Designing a minibinder for a CopZ zinc binding domain-containing protein

The target is a CopZ zinc binding domain-containing protein from Pseudomonadota, possibly just one domain of it. Its site consists mostly of loops, including the start of the chain, with a small contribution from helices. The binder is a helical protein of 77 residues.

Target sequence: MRTVLAATLESVLNEGGLAAWGGKGPLFICRTPGCAVVYSNLVGNPVLTQEHLKHPYGAKLGADPAIACPCFGFTWDQVETRKKADPVSATIAAKIGSEGCDCRHTNPEGICCLAAVKEREEGG

Starting binder: SPLARARDFFKQAEEDPDVEPSDVLELILAVAEIQGKSEAEVRKMHDAAVAKAKAEGKPFNEVLPELAEQVIDYFMN

Co-folded model of the target and the binder:
């Protein structure tokens, strides 16, 4: 289960999320699309859901918008539509090279979106 | 289990050059409390790892394999 650190949580949580988290250590992200829980704690208890984030976590069913790349604002619809002719992953890679990436502060997972986007483009 | 989540945390943190000593300390203190282990002992282990990374000019993640082995062993015994 992936751990999300304070630097990411401080950036992606809204005021309600910050209050519910309480600043108490890392949380563990649930990527399961049908699960309402976004973050659980050390003992496995649910702590935060979509309502506690500034922007919806795009891996969850019903996320609107369904963001694939929080740094640059690409959606999963754009990933699917463009994958055969103008892959979003190529645009992301170019933007990372020219602009850098702040995925630690924008992505609820605390990591770069590029690998996940490439995996989806390849049929995953 | 808190120990399983601690192992997951360390496995990930060992590969993260940006991990902060405070992130690690908060995790191991929480596990120590749940396991009924000494807060002072885990702080001592943590502080020694911080000092080692600083003395060797290494990112903190590079001393985490040794720290992880030490604290997990302490939590299990």
């Amino acid at each position: 289960m992936r751990t999300v650190l304070a630097a990411t949580l401080e950036s992606v949580l809204n005021e309600g999320g910050l209050a519910a988290w309480g600043g108490k250590g890392p949380l563990f992200i649930c990527r399961t699309p049908g699960c309402a829980v976004v973050y659980s704690n050390l003992v496995g208890n649910p702590v935060l859901t979509q309502e506690h984030l500034k922007h919806p976590y795009g891996a969850k069913l019903g996320a609107d918008p369904a963001i694939a790349c929080p740094c640059f604002g690409f959606t999963w619809d754009q990933v699917e539509t463009r994958k055969k002719a103008d892959p979003v992953s190529a645009t992301i890679a170019a933007k990372i090279g020219s602009e850098g990436c702040d995925c630690r502060h924008t992505n609820p997972e605390g990591i770069c979106c590029l690998a996940a986007v490439k995996e989806r483009e390849e049929g995953g | 289990s808190p120990l399983a989540r601690a192992r997951d945390f360390f496995k990930q943190a060992e590969e993260d050059p940006d991990v902060e000593p405070s992130d690690v300390l908060e995790l191991i203190l929480a596990v120590a409390e749940i396991q009924g282990k000494s807060e002072a002992e885990v702080r001592k282990m943590h502080d020694a790892a911080v000092a080692k990374a600083k003395a060797e000019g290494k990112p903190f993640n590079e001393v985490l394999p040794e720290l992880a082995e030490q604290v997990i062993d302490y939590f299990m015994n």

All structures and outcomes here are computed predictions, plausible but untested by experiment. Each round applies changes to the parent, the best binder so far, and a variant is carried forward only if it surpasses that parent.

1. What does R5M+Q12H+A30G do in the binder's first two helices? Prediction: The modelled interaction gets much weaker. In the parent, Arg5 lies against target Phe28 and Leu42 and hydrogen-bonds to Ser40 and the Asn41 backbone, while binder Gln12 bonds to the backbone of target Thr3. The variant has no reliable placement. Methionine cannot make arginine's bonds and glycine may loosen helix 2, but the changes cannot be judged separately.

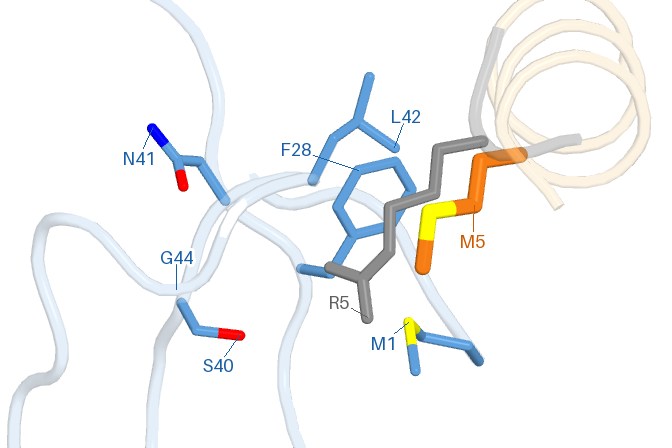
R5M near target Phe28, Ser40, Asn41 and Leu42, with the old side chain gray, the new one orange and target residues blue. The close-ups each come from a single predicted structure, whose polar contacts are dashed; the discussion ignores those that don't recur across predictions.

2. How does V19H+E26S+I34A fare? Prediction: It is predicted to impair binding severely. On the parent's helix 2, Glu26 hydrogen-bonds to the backbone of target Gly25, and Ile34 covers target Leu42 and Val43. The binder's loop residue Val19 only grazes target Leu5. No clear pose remains, perhaps partly because alanine leaves the hydrophobic pair exposed.

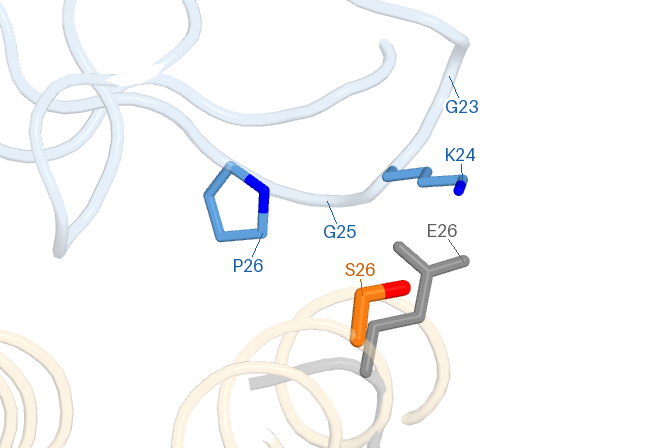
E26S beside target Lys24, Gly25 and Pro26.

3. What follows from Q12E+E26M+A30V? Prediction: Predicted affinity falls sharply, and the binder's position becomes uncertain. Both Gln12 and Glu26 of the parent hydrogen-bond to target backbone. Glutamate lacks glutamine's donor group, methionine is nonpolar, and valine may crowd the spot where binder Ala30 brushes target Leu42.

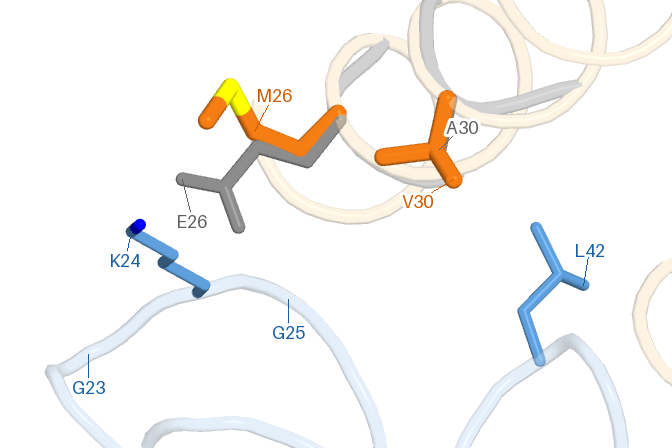
E26M+A30V laid onto the parent's pose, near target Gly25 and Leu42.

4. What if two polar residues turn hydrophobic, in Q12L+E26V? Prediction: The pair is predicted to be very harmful. Neither new side chain can reproduce the parent's hydrogen bonds to the backbone of target Thr3 and Gly25, and no dependable complex emerges. Exposed loop backbone probably needs a polar partner in at least one of these places.

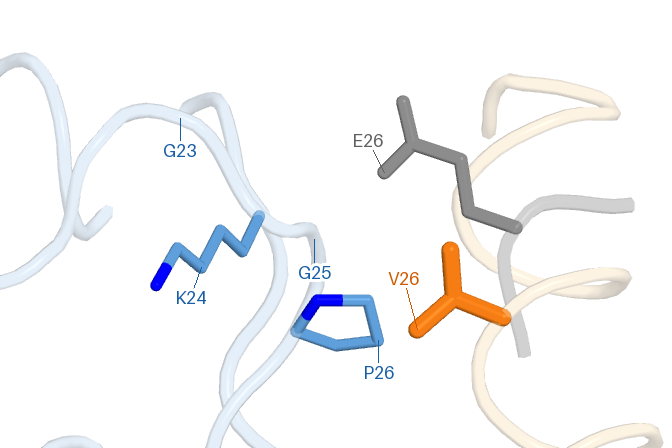
E26V next to target Gly23 through Pro26.

5. What is the effect of R5N+D8M+V31L? Prediction: Binding is predicted to weaken greatly. The parent's Asp8 hydrogen-bonds to the backbone of target Met1, and its Val31 rests on target Leu42. The new contacts are unresolved, but methionine gives up aspartate's carboxylate, and asparagine seems too short to replace binder Arg5.

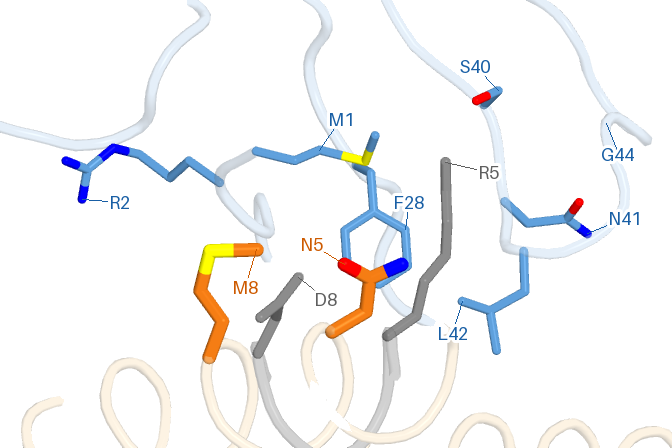
R5N+D8M with target Met1, Phe28, Ser40 and Leu42.

6. How does the binder respond to R5T+E26T? Prediction: Predicted affinity falls, and the variant lacks a well-defined pose. Threonine can hydrogen-bond, but may not reach target Ser40, Asn41 or Gly25 as the longer originals do. Its branching near the backbone also tends to suit helices poorly.

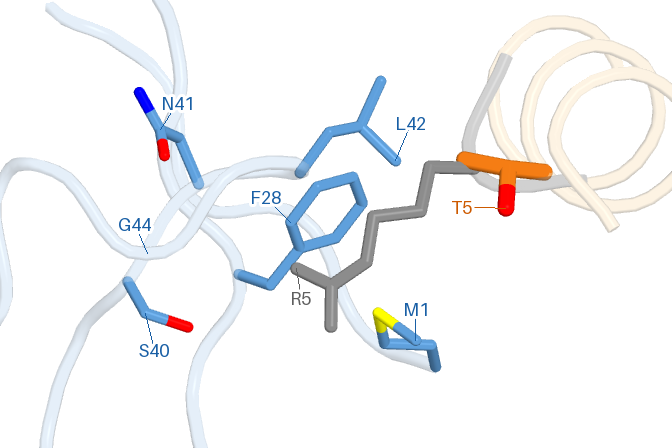
R5T facing target Phe28, Ser40 and Asn41.

7. What comes of Q12E+I28F+P59D? Prediction: The modelled interaction weakens drastically, leaving no trustworthy arrangement. The parent's Gln12 meets target Arg2 and Thr3, whereas its Ile28 in helix 2 and Pro59 in a loop make no consistent target contact. Losing the amide, disturbing the binder's fold, or both could be responsible.

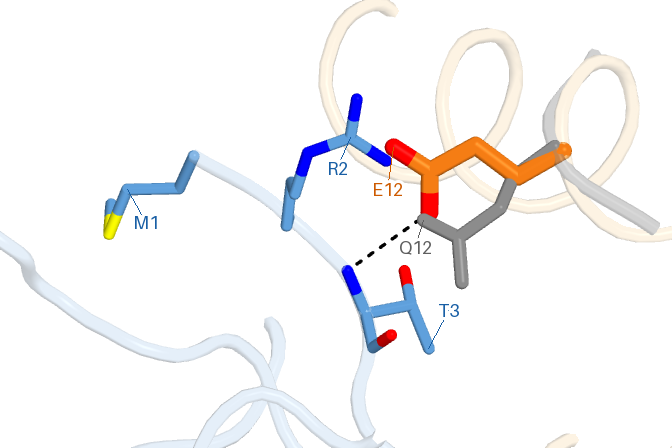
Q12E alongside target Met1, Arg2 and Thr3.

8. What happens with R5K+D8Y+F9V, all on helix 1? Prediction: These changes are predicted to impair binding heavily. The parent's Phe9 sits against target Thr3 and Pro26, a surface valine probably cannot span. Lysine keeps the charge of binder Arg5 without its flat, branched hydrogen-bonding group. The variant cannot be placed reliably, so both explanations are tentative.

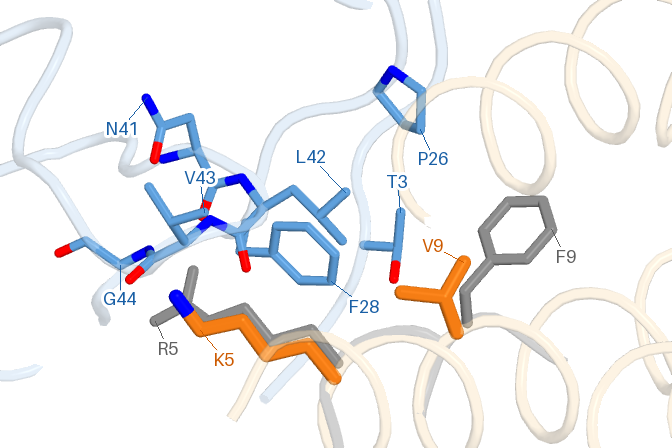
R5K+F9V overlaid on the parent's pose, with target Thr3, Pro26, Phe28 and Leu42.

9. Where does F9N+Q12S lead? Prediction: Predicted affinity drops steeply, and the bound geometry is unclear. Both new side chains are smaller, which likely withdraws helix 1 packing from target Arg2, Thr3 and Pro26.

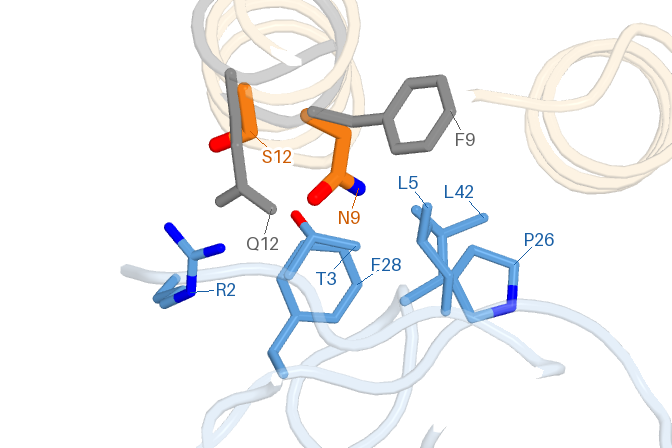
F9N+Q12S superimposed on the parent's pose, near target Arg2, Thr3 and Pro26.

10. What does D18E+E26Q do? Prediction: It is predicted to improve binding, and this variant becomes the parent. In the binder's loop, Asp18 scarcely reaches target Arg104, whereas the longer Glu18 rests against it. Binder Gln26 stays against target Gly25, though without the earlier hydrogen bond, and binder Pro2 gains contact with target Leu42. Extra reach or less charge beside the target's backbone may help.

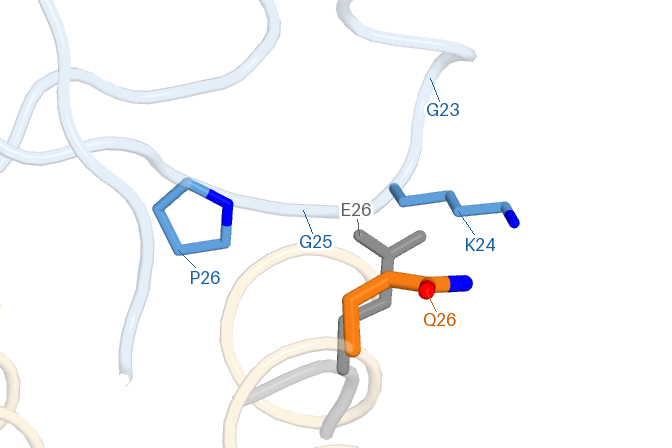
E26Q beside target Lys24, Gly25 and Pro26.

11. How does E18D+Q26E+V31A compare with this parent? Prediction: The modelled interaction is far weaker, with no settled pose. The variant undoes both previous changes and trims binder Val31, which contacts target Leu42. It amounts to the starting binder with V31A alone, suggesting that the starting sequence tolerates this trimming poorly.

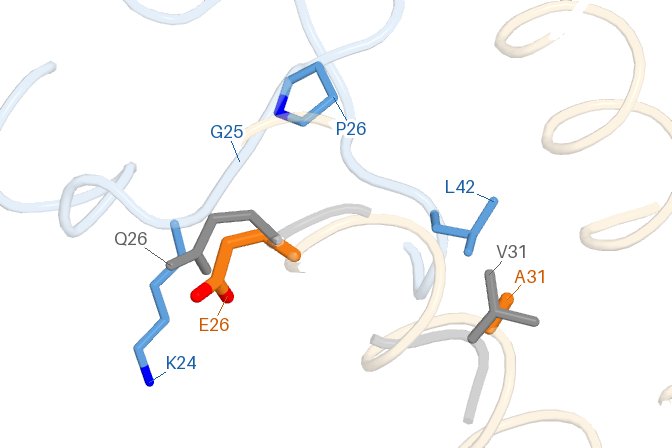
Q26E+V31A with target Gly25, Pro26 and Leu42.

12. What results from A6L+F9L+V31H? Prediction: The combination is predicted to be highly harmful. The parent's Phe9 spans target Thr3, Leu5 and Pro26, while its Ala6 and Val31 border target Leu42. Removing the phenyl ring and adding bulk around that leucine may spoil the fit, though the new contacts cannot be established.

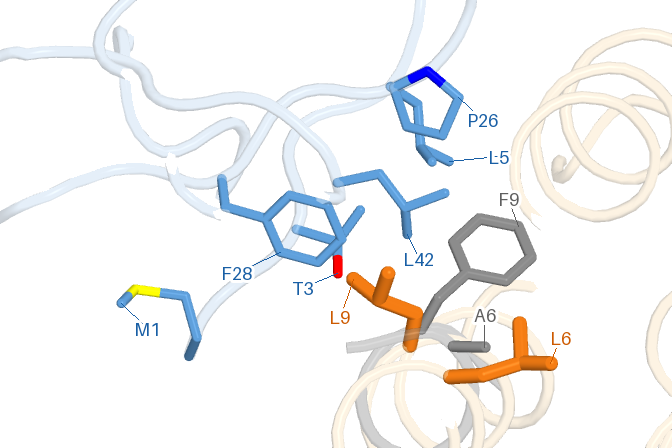
A6L+F9L laid onto the parent's pose, among target Thr3, Leu5, Pro26 and Leu42.

13. What about E18D+D23E, which preserves charge? Prediction: Predicted affinity falls a long way. The parent's Glu18 touches target Arg104, and its Asp23 on helix 2 lies against target Leu5. The variant finds no convincing placement. A longer side chain may fit poorly beside that leucine, but the contacts do not explain so large a loss.

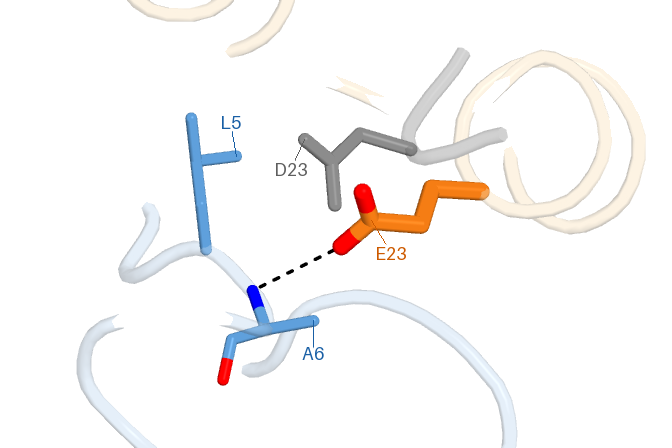
D23E near target Leu5 and Ala6.

14. How does R5Q+D8G+F9W affect the design? Prediction: It is predicted to weaken binding greatly, and the interface becomes ill-defined. Glutamine has less reach toward target Ser40 and Asn41, glycine has no side chain to offer target Met1, and tryptophan may be too large beside target Pro26. Any of these could contribute.

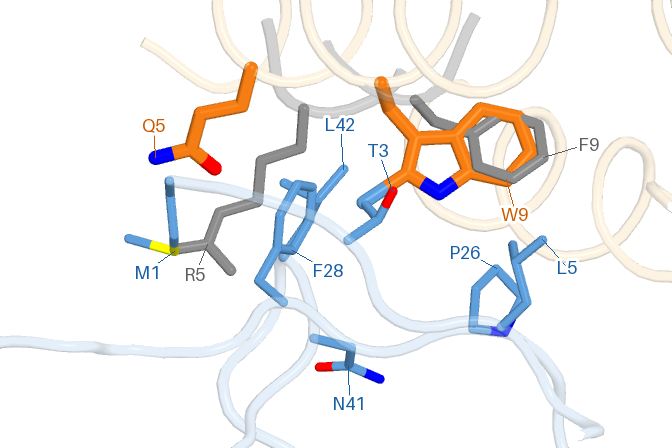
R5Q+F9W with target Thr3, Pro26, Phe28 and Asn41.

15. What is expected of Q12M+E18K+L27N? Prediction: The modelled interaction becomes much weaker, without a credible pose. Methionine lacks the amide that bonds to target Thr3, lysine may repel target Arg104, and asparagine replaces the helix 2 leucine that covers target Pro26. Each is a plausible chemical mismatch.

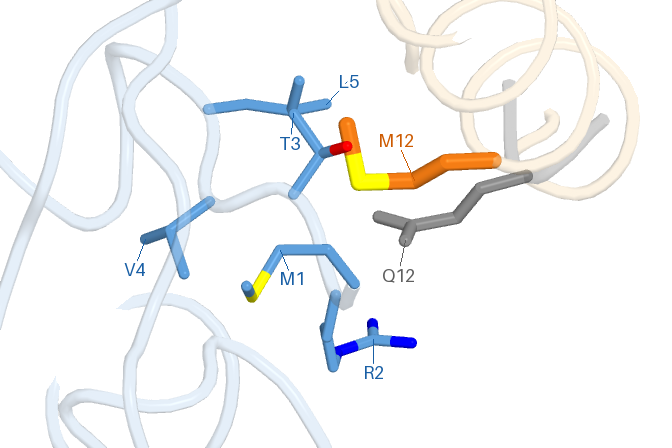
Q12M overlaid on the parent's pose, beside target Arg2 and Thr3.

16. What follows from E18D+V31A+I72F? Prediction: Predicted affinity rises sharply, and all three changes pass into the new parent. Binder Asp18 forms a salt bridge with target Arg104, where Glu18 simply packed. Binder Ala31 only skims target Leu42, and binder Pro2 shifts from that leucine to target Val43. Neither Ile72 nor Phe72, on binder helix 4, keeps steady contact with the target. The salt bridge may help, yet round 11 also has Asp18 and Ala31. This variant differs from that one only by Gln26 and Phe72, so one or both apparently matter, the latter perhaps through the binder's internal packing.

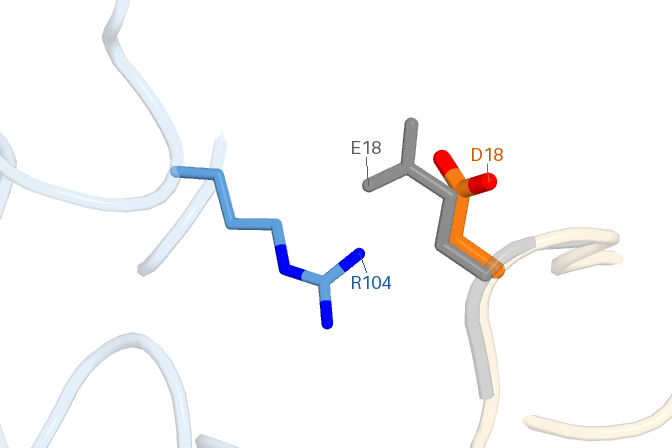
E18D with target Arg104.

17. What happens when amides become acids, in Q12E+Q26E? Prediction: The pair is predicted to impair binding severely. Binder Glu12 keeps the bond to the backbone of target Thr3, and adds a further bond to that residue and a salt bridge with target Arg2. Binder Glu26 still meets target Gly25, but binder Asp8 loses its bond to target Met1. The contacts alone do not explain the outcome. Stripping water from the new charges may cost more than the added bonds repay.

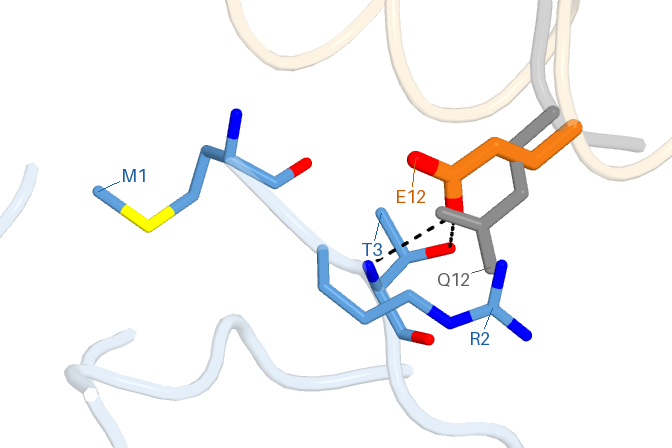
Q12E next to target Met1, Arg2 and Thr3.

18. How does R5W+A6L+D18Q fare? Prediction: Binding is predicted to be far weaker, and the binder has no definite position. Neutral glutamine cannot keep the salt bridge to target Arg104. Tryptophan and leucine may also crowd target Leu42, where the parent presents a flexible Arg5 and a small Ala6.

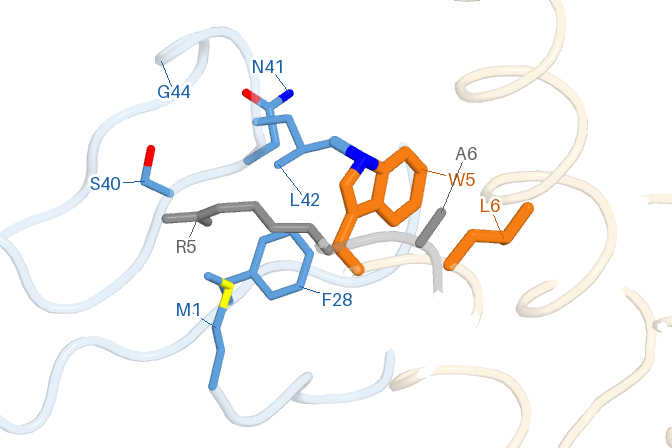
R5W+A6L near target Met1, Phe28, Ser40 and Leu42.

19. What does R5F+E20M do? Prediction: Predicted affinity falls steeply, with no reliable complex. The binder's loop residue Glu20 has no lasting target contact, so losing Arg5 is the likelier cause. Phenylalanine might still pack against target Met1, Phe28 and Leu42, but it cannot supply the hydrogen bonds to Ser40 and Asn41.

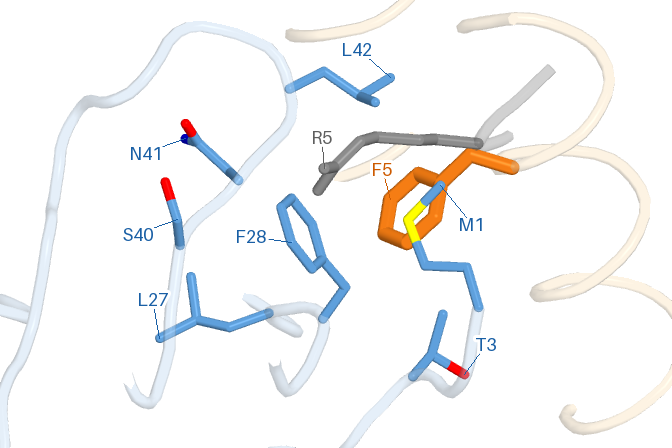
R5F among target Met1, Phe28, Ser40, Asn41 and Leu42.

The best design comes from round 16 and is predicted to bind far more strongly than the starting binder, through a confidently modelled interface. Its net changes are E26Q+V31A+I72F, since position 18 returns to aspartate.

Final binder: SPLARARDFFKQAEEDPDVEPSDVLQLILAAAEIQGKSEAEVRKMHDAAVAKAKAEGKPFNEVLPELAEQVFDYFMN

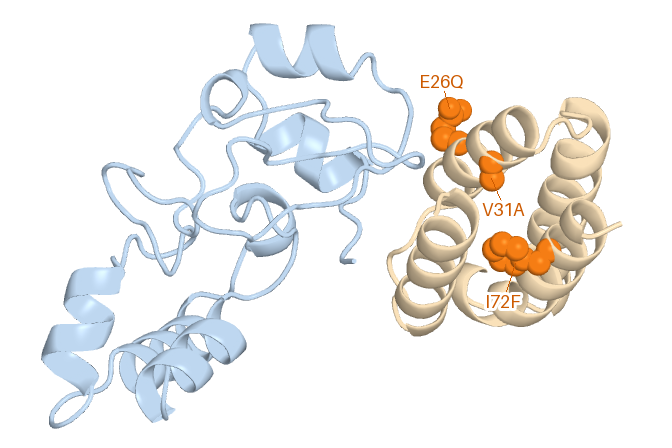
The final complex, with the target pale blue, the binder pale orange and the side chains that differ from the start as orange spheres.

The predictions favor a binder that covers the target's hydrophobic loop residues while giving nearby backbone polar partners. On helix 1, that means a long hydrogen-bond donor, Arg5, which lies along target Met1, Phe28 and Leu42 and bonds to Ser40 and Asn41. The same helix offers an acceptor, Asp8, to target Met1, an aromatic Phe9 to target Thr3, Leu5 and Pro26, and a neutral amide, Gln12, to target Arg2 and Thr3.

Further along, the favored binder pairs acidic Asp18 with target Arg104 and neutral Gln26 with target Gly25. Its Val19 and Asp23 meet target Leu5, with the aspartate also bonding to the backbone of target Ala6. Its nonpolar Pro2, Leu27 and Ile34 together cover target Pro26, Leu42 and Val43. Binder Ala31 and Phe72 are supported only as part of the final combination.

The predictions disfavor variants that replace binder Arg5, Phe9 or Gln12, swap polar backbone partners for hydrophobic ones, add bulk around target Leu42, or make binder positions 12 and 26 both acidic. Because every round combines changes, these preferences are firmer for the combinations than for any single residue.